The target is LOB domain-containing protein 29 from Pentapetalae, possibly a single domain of it: MKMRGCGNSPCGACKFLRRKCVKGCVFSPYFSYEQAAANFAAIHRVFGASNVAKLLAHLPMSDRSQAAVTVSYEAQARLQDPIYGCVSHIFALQQQVVNLQAQLAALKEEAAAHELSS

The starting binder is an antibody Fv, its heavy (H:) and light (L:) chains each numbered sequentially: VH: QVQLQQPGSELVRPGASVKLSCKASGYSIDFDLVHWVKQRPGQGLEWIGNIDTYNGDTNYNEKFKRKATLTVDTSSNTAYMELSSLTSEDSAVYFCTVPPLPYWGQGTSVTVSS VL: DVVMTQTPLSLPVSLGDQASISCRSSQSVNESDGYNYLHWYLQKPGQSPKLLIYKISNRYSGVPDRFSGSGSGTDFTLKISRVEAEDLGVYFCSQERNFRLTFGGGTKLEIK

The two are predicted to dock like this:
């Protein structure tokens, strides 16, 4: 039972845009959660409300919820790292892989040394 | 770069009408509440009304209800305000604005002169 | 509509002084979402208003931290801790409850 985004309380998109939220709002199904207005502010700054509305309208209904999550994630990542956006998370994971590979190599050398001493 | 573009000035005769434009560039104006504001020389800001560019709904300050008519043409990315039956009291700078973004046009100076 | 009463009308200062501008609303500016949509703008001659503070106390991007907003209920204040030459101009408070804007009468910040 979802009563958010219409009636007495605007969805996060309409709250940010300071406009009346009416039935049929393209954003209401995906931006009615508690932090939605803050996320939509980022989306609007990075992509624009119109562009996101067009994106959602062109997707099958089954894909729209995931698309809304994806654009929210990318918008937040770009505000934190304007050059790389969500790609900065890839760099962090790559460094973590390098570190874990080094740790594994050290453990293998240690294990090999232990076997030889016995 | 996002801008609300307004013509700099309009010279009009008493009794005539004028249609002021507010063209968005750098984004699409099709999900905004566009407000219009009047400022007479050396005076404060006076709200005229607004238009929801998605559904065309309007709200007017009662003082301007018979003076101003707000429209939008999303295909040209432009909001409009028509002022009718112009008098010298209508000589002012008129701004369009979308506060949450926050964008203000540079204003159109309307001069009503015999 | 909500009437906004702004004082003083004129505020002469020396550079480096603290400045304080008051704005009072005739009724609550609280929206159904729990926020007070009370904003402060600076307008320089021949220019459009520029946003300084939104929702009582939030500085807009690029606004120096010498600007601060406060208030609750119907009483709101803008403070400038050390006035600089670039701060001179006319300051307006505004509100947008029920999607209807009203503005304070303005405060001219000028050199003594």
């Amino acid at each position: 039972m979802k009563m958010r985004g219409c009636g007495n309380s605007p969805c996060g998109a309409c709250k940010f845009l300071r406009r009346k939220c009416v039935k049929g709002c393209v954003f209401s199904p995906y931006f009615s959660y508690e932090q939605a207005a803050a996320n939509f502010a980022a989306i609007h700054r990075v992509f624009g409300a119109s562009n996101v509305a067009k994106l959602l309208a062109h997707l099958p209904m089954s894909d729209r919820s995931q698309a809304a999550v994806t654009v929210s994630y990318e918008a937040q990542a770009r505000l934190q790292d304007p050059i790389y956006g969500c790609v900065s998370h890839i760099f962090a994971l790559q460094q973590q892989v390098v570190n874990l590979q080094a740790q594994l190599a050290a453990l293998k050398e240690e294990a090999a040394a232990h076997e030889l001493s016995s | 770069q996002v801008q609300l573009q307004q013509p700099g000035s309009e010279l009009v005769r008493p009794g005539a009408s004028v249609k002021l434009s507010c063209k968005a560039s750098g984004y699409s104006i099709d999900f905004d509440l566009v407000h219009w504001v009047k400022q007479r020389p050396g005076q404060g800001l006076e709200w005229i009304g607004n238009i929801d560019t998605y559904n065309g709904d309007t709200n007017y300050n009662e003082k301007f209800k018979r003076k101003a008519t707000l429209t939008v043409d999303t295909s040209s990315n432009t909001a409009y305000m028509e002022l009718s039956s112009l008098t010298s009291e209508d000589s002012a700078v008129y701004f369009c604005t979308v506060p949450p973004l926050p964008y203000w046009g540079q204003g159109t100076s309307v001069t009503v002169s015999s | 509509d909500v009437v906004m009463t702004q004082t003083p009308l004129s505020l002469p200062v020396s550079l480096g002084d603290q400045a304080s501008i008051s704005c009072r609303s005739s009724q609550s500016v609280n929206e159904s979402d729990g926020y007070n949509y009370l904003h402060w703008y600076l307008q320089k001659p021949g220019q459009s208003p520029k946003l300084l503070i939104y929702k009582i106390s939030n500085r807009y991007s690029g606004v120096p931290d010498r600007f601060s907003g406060s208030g609750s209920g119907t009483d709101f204040t803008l403070k400038i801790s050390r006035v600089e030459a670039e701060d001179l101009g006319v300051y307006f408070c505004s509100q947008e409850r029920n999607f209807r804007l009203t503005f304070g009468g303005g405060t001219k910040l000028e050199i003594k």

All structures and binding changes here come from computational prediction, not measurement.

The first variant carries H:L101→E in CDR-H3, where the leucine rests against the target's helical residues F16 and H44. Swap in glutamate and the antibody ends up a stronger predicted binder. H:E101 hydrogen-bonds to target H44, and H:P99 gains contact with target R18. A polar partner probably suits the histidine better than a hydrocarbon does. This variant becomes the baseline, the best design so far, on which further mutations are made.

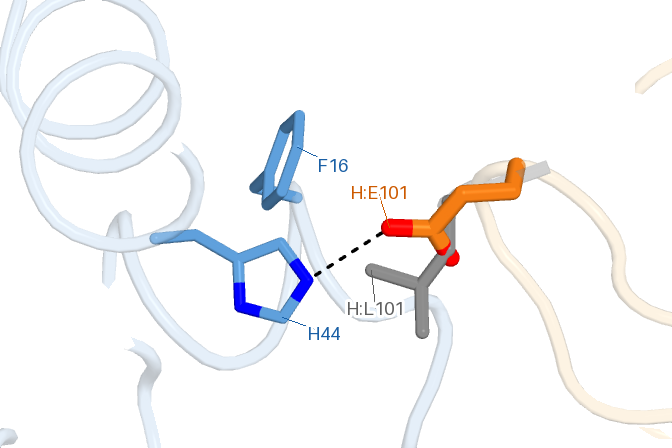
H:L101→E beside target F16 and H44, with the old side chain gray, the new one orange and target residues blue. The close-ups each come from a single predicted structure, whose polar contacts are dashed; only those that persist from model to model count as bonds in the text.

H:F31→R, in CDR-H1, replaces a ring nestled among target L17, R19, V26, F27 and A53. With arginine, the predicted association deteriorates sharply. No reliable pose emerges, plausibly because a positive charge fits poorly in a largely nonpolar pocket bordered by another arginine. The baseline stands.

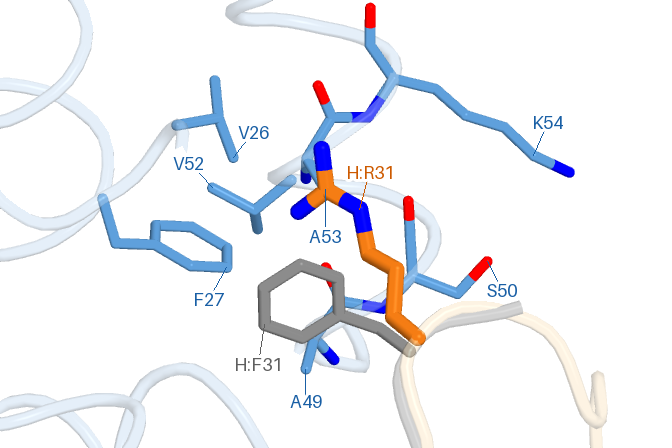
H:F31→R overlaid on the baseline pose, near target V26, F27, A49 and A53.

H:P100→V changes a CDR-H3 proline that touches target F16 and L17. Against the baseline, the prediction is weaker binding. Valine reaches only L17, and although L:E31 gains packing against target R18, H:P99 loses it. Proline's ring may hold the loop in a shape that fits this helix, and it stays.

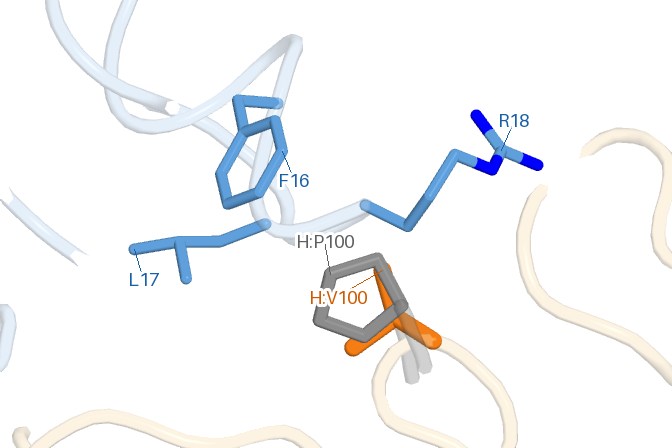
H:P100→V with target F16, L17 and R18.

H:D52→Y alters the CDR-H2 aspartate that forms a salt bridge with target R19. Given this mutation, the variant is expected to fall far short of the baseline. Its placement on the target is uncertain. Tyrosine both removes the arginine's counter-charge and adds bulk, and either could be responsible. Aspartate is retained.

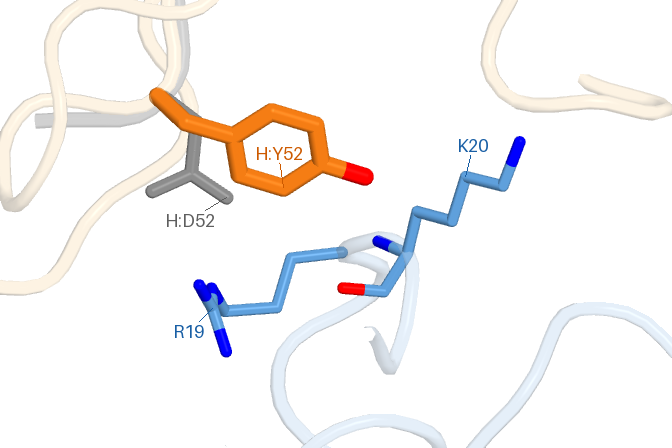
H:D52→Y overlaid on the baseline pose, with target R19 and K20.

H:E101→D shortens the side chain that hydrogen-bonds to target H44. Swap in aspartate and the antibody ends up a weaker binder in the model. The hydrogen bond survives, but H:F31 loses target L17. Perhaps the shorter arm reaches the histidine only at some cost to the fit elsewhere, so that length matters along with charge. Glutamate stays.

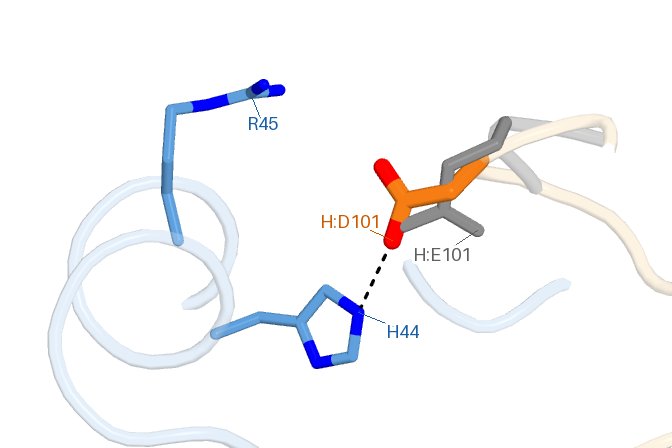
H:E101→D with target H44 and R45.

H:L33→Y enlarges a CDR-H1 residue lying against target R19. With tyrosine, the computed association seems to deteriorate. The ring still touches R19 and adds a hydrogen bond to the target K20 backbone, but the pose shifts. New contacts form with target A49, A53 and R18, while H:F31 loses V26, H:P99 loses R18 and H:P100 loses F16. The extra bulk probably unseats the binder, and leucine is kept.

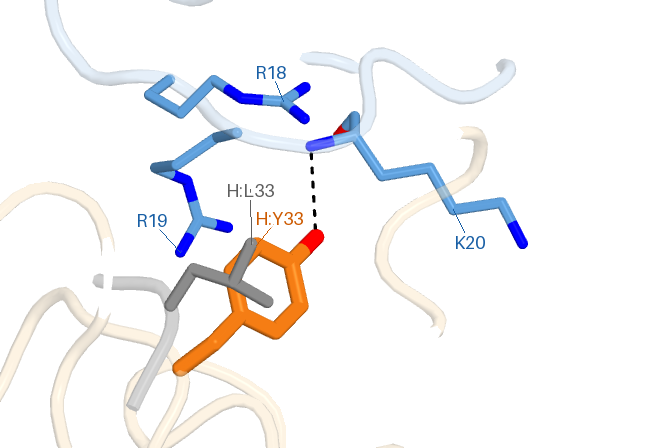
H:L33→Y with target R18, R19 and K20.

H:F31→E puts an acid in place of the ring enclosed by target L17, R19, V26, F27 and A53. Relative to the baseline, predicted binding is far weaker. The model finds no convincing complex, even with R19 available as a charge partner. Since arginine also fares badly, the pocket seems to disfavor trading a ring for either charge. The baseline is unchanged.

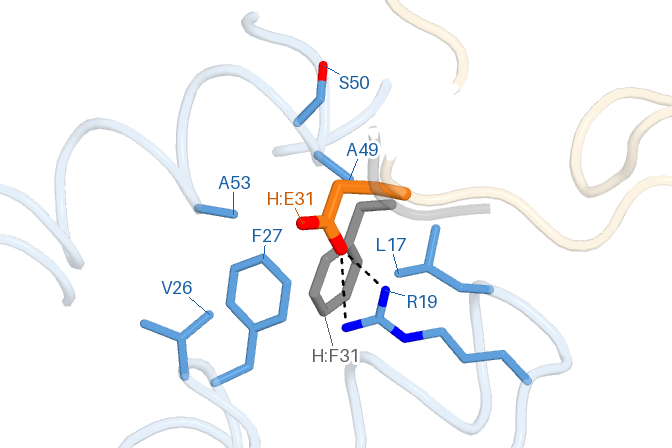
H:F31→E with target L17, R19, V26 and F27.

H:F31→Y adds a hydroxyl to the ring in that same pocket. Given tyrosine, the variant is expected to surpass the baseline. It preserves the phenylalanine's packing and adds hydrogen bonds to target R19 and the V26 backbone. The likely advantage is that the ring fills the nonpolar space while the hydroxyl satisfies polar groups at its edge. This is the new baseline.

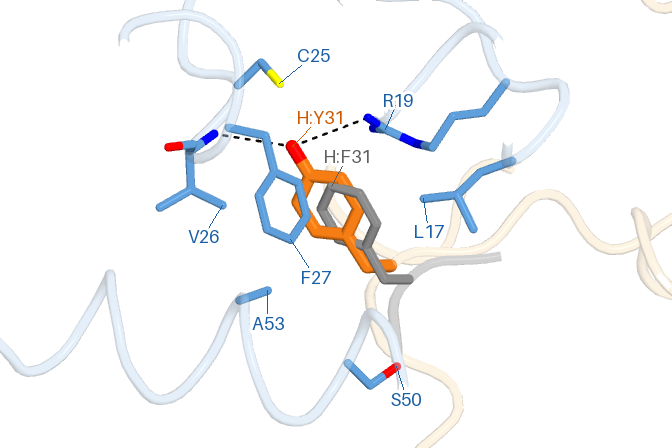
H:F31→Y with target L17, R19, C25, V26 and F27.

H:D30→G removes a CDR-H1 side chain that hydrogen-bonds to target S50 and forms a salt bridge with K54. Swap in glycine and the antibody ends up a stronger binder by prediction. Glycine only grazes S50, and H:Y31 gives up its hydrogen bond to target R19. However, H:Y31 now reaches target C25 and A49, and L:Y35 meets K15. A smaller, more flexible neighbor may let the tyrosine settle better, outweighing the lost polar contacts. The mutation joins the baseline.

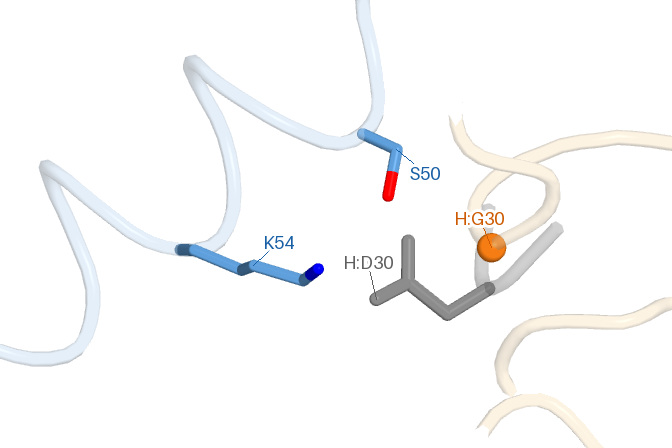
H:D30→G with target S50 and K54.

H:P99→L replaces the CDR-H3 proline that leans on target R18. With leucine, the modelled association seems to hold. The R18 contact persists, the H:I29 backbone gains a hydrogen bond to target S50, and L:Y35 loses K15. Either nonpolar side chain apparently serves here, so the baseline keeps proline.

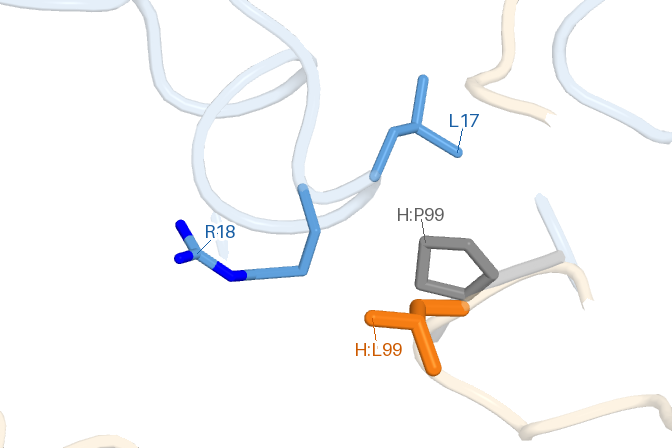
H:P99→L with target L17 and R18.

H:Y54→N exchanges a CDR-H2 ring resting on target V26 for a small amide. Compared with the baseline, predicted binding is about equivalent. Asparagine merely brushes target R19, and L:Y35 again loses K15. The ring's contact with V26 therefore seems to contribute little, but with nothing gained, tyrosine remains.

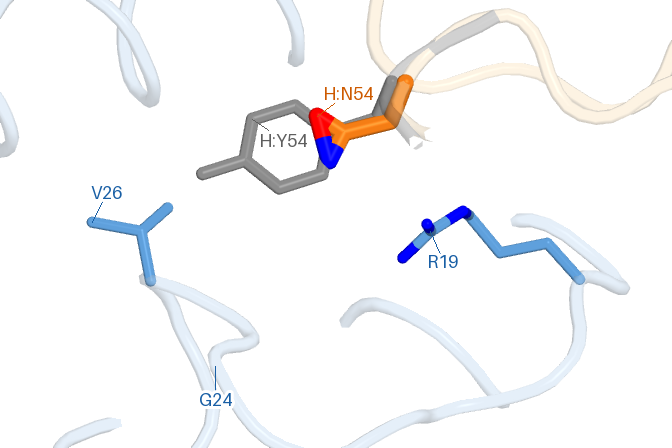
H:Y54→N with target R19, G24 and V26.

H:P100→T changes the proline that, in the current baseline, lies against target F16. Given threonine, the variant is expected to fall short of the baseline. Threonine touches target R18 instead, as does L:E31, and H:E101 packs against target H44, but H:P99 loses R18. Valine and threonine thus forfeit the same F16 and H:P99 contacts, suggesting that proline's shape matters more than the replacement's polarity. Proline is retained.

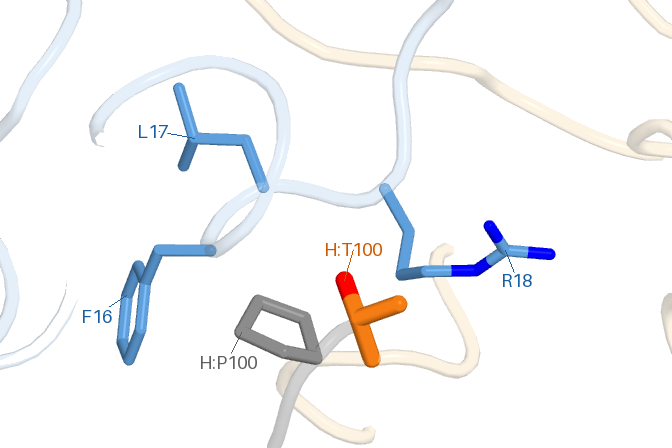
H:P100→T with target F16, L17 and R18.

L:E31→D shortens a CDR-L1 acid that forms a salt bridge with target R18. Swap in aspartate and the antibody is predicted to bind much like the baseline. The bridge remains, probably because the long, flexible arginine can meet an acid of either length. The mutation is not carried forward.

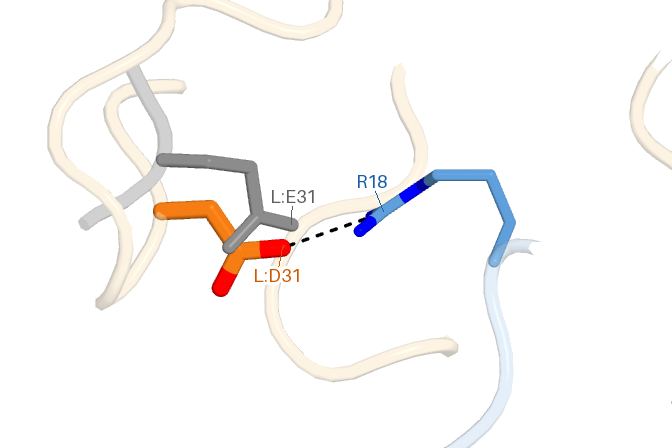
L:E31→D with target R18.

L:Y37→F removes the hydroxyl from a CDR-L1 ring that flanks target R18. With phenylalanine, the computed association seems to hold. The ring still touches R18. Elsewhere, H:Y31 regains its hydrogen bond to target R19 but loses C25, L:Y35 reaches P10, L:D33 leaves K15, and the L:E31 salt bridge disappears. The hydroxyl looks dispensable, though the baseline keeps it.

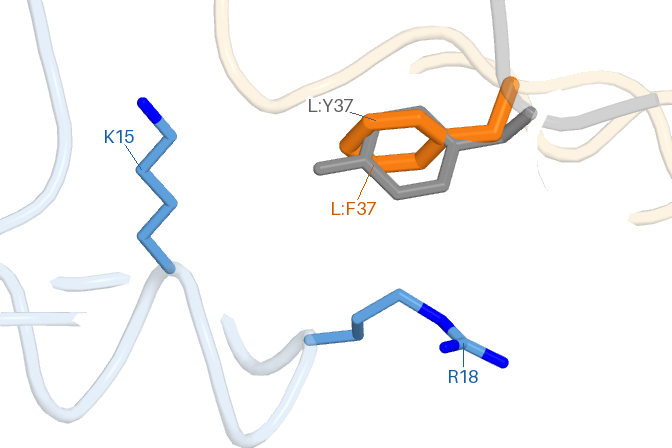
L:Y37→F with target K15 and R18.

H:Y31→E replaces the tyrosine that contacts target R19, C25, V26, F27, A49 and A53 and hydrogen-bonds to the V26 backbone. Against the baseline, the prediction is far weaker binding. Once more, no dependable pose results. Even with glycine next door, an acid apparently cannot stand in for the ring, and tyrosine stays.

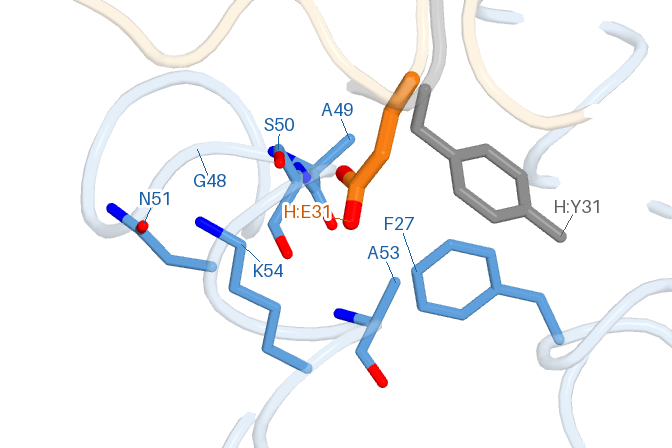
H:Y31→E overlaid on the baseline pose, near target F27, A49, S50 and A53.

H:Y31→V puts a small nonpolar side chain in the same pocket. Given valine, the variant is expected to fall far short of the baseline. It touches target L17, F27, A49 and S50 but misses R19, C25, V26 and A53, and the V26 hydrogen bond is gone. L:Y35 also loses K15, while new contacts from the H:S28 backbone to S50 and from H:Y54 to R19 do not compensate. Hydrophobicity alone seems insufficient without a ring's size and reach. The baseline stands.

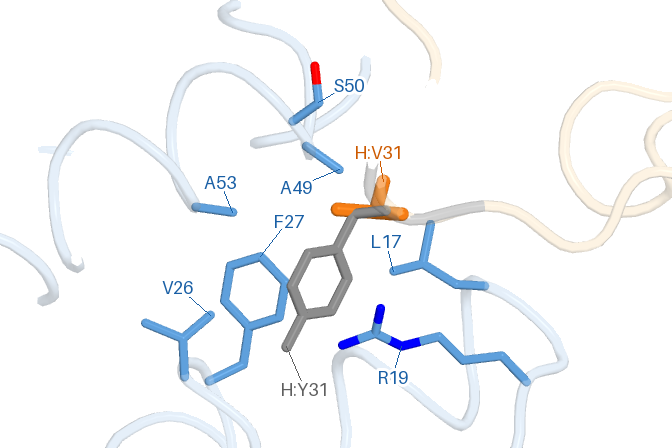
H:Y31→V with target L17, R19, V26, F27, A49 and S50.

L:Y37→R substitutes a positive charge for the ring beside target R18. Swap in arginine and the antibody is predicted to bind about as well as the baseline. The new side chain makes no persistent contact with the target, and R18 loses both its salt bridge with L:E31 and a backbone hydrogen bond with L:E96. The contacts do not explain why these losses cost so little. The mutation is not adopted.

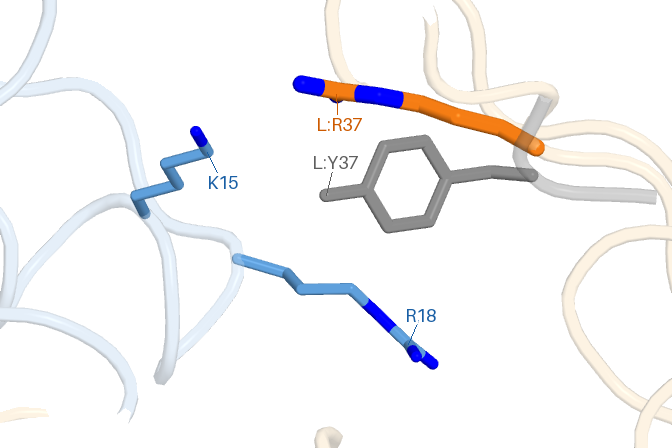
L:Y37→R with target K15 and R18.

The best design combines H:D30→G, H:F31→Y and H:L101→E. It has a confidently modelled interface and is predicted to bind far better than the starting antibody.

Its sequence is: VH: QVQLQQPGSELVRPGASVKLSCKASGYSIGYDLVHWVKQRPGQGLEWIGNIDTYNGDTNYNEKFKRKATLTVDTSSNTAYMELSSLTSEDSAVYFCTVPPEPYWGQGTSVTVSS VL: DVVMTQTPLSLPVSLGDQASISCRSSQSVNESDGYNYLHWYLQKPGQSPKLLIYKISNRYSGVPDRFSGSGSGTDFTLKISRVEAEDLGVYFCSQERNFRLTFGGGTKLEIK

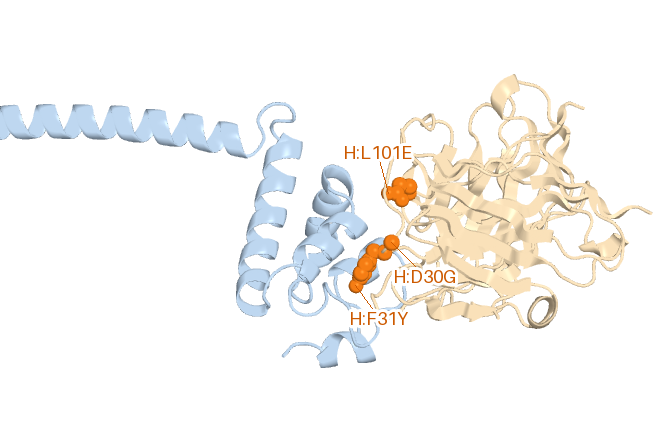
The final complex, with the target pale blue, the binder pale orange and side chains that differ from the start as orange spheres.

For this target, the predictions favor an aromatic ring at H:31, preferably tyrosine, filling the pocket around target V26, F27 and A53, with glycine rather than aspartate beside it at H:30. They favor aspartate at H:52 to pair with target R19, and leucine at H:33 to lie against it. In CDR-H3, they favor proline at H:100 against target F16 and glutamate at H:101 to reach target H44.

The positions around target R18 appear more tolerant: H:99 accepts leucine, L:31 either acid, and L:37 phenylalanine or arginine. H:54, by target V26, also accepts asparagine. L:E96 and L:F99 in CDR-L3 contact target R18 as well, but their importance is untested. The predictions argue against charged or small side chains at H:31, tyrosine at H:33 or H:52, valine or threonine at H:100, and a shorter acid at H:101.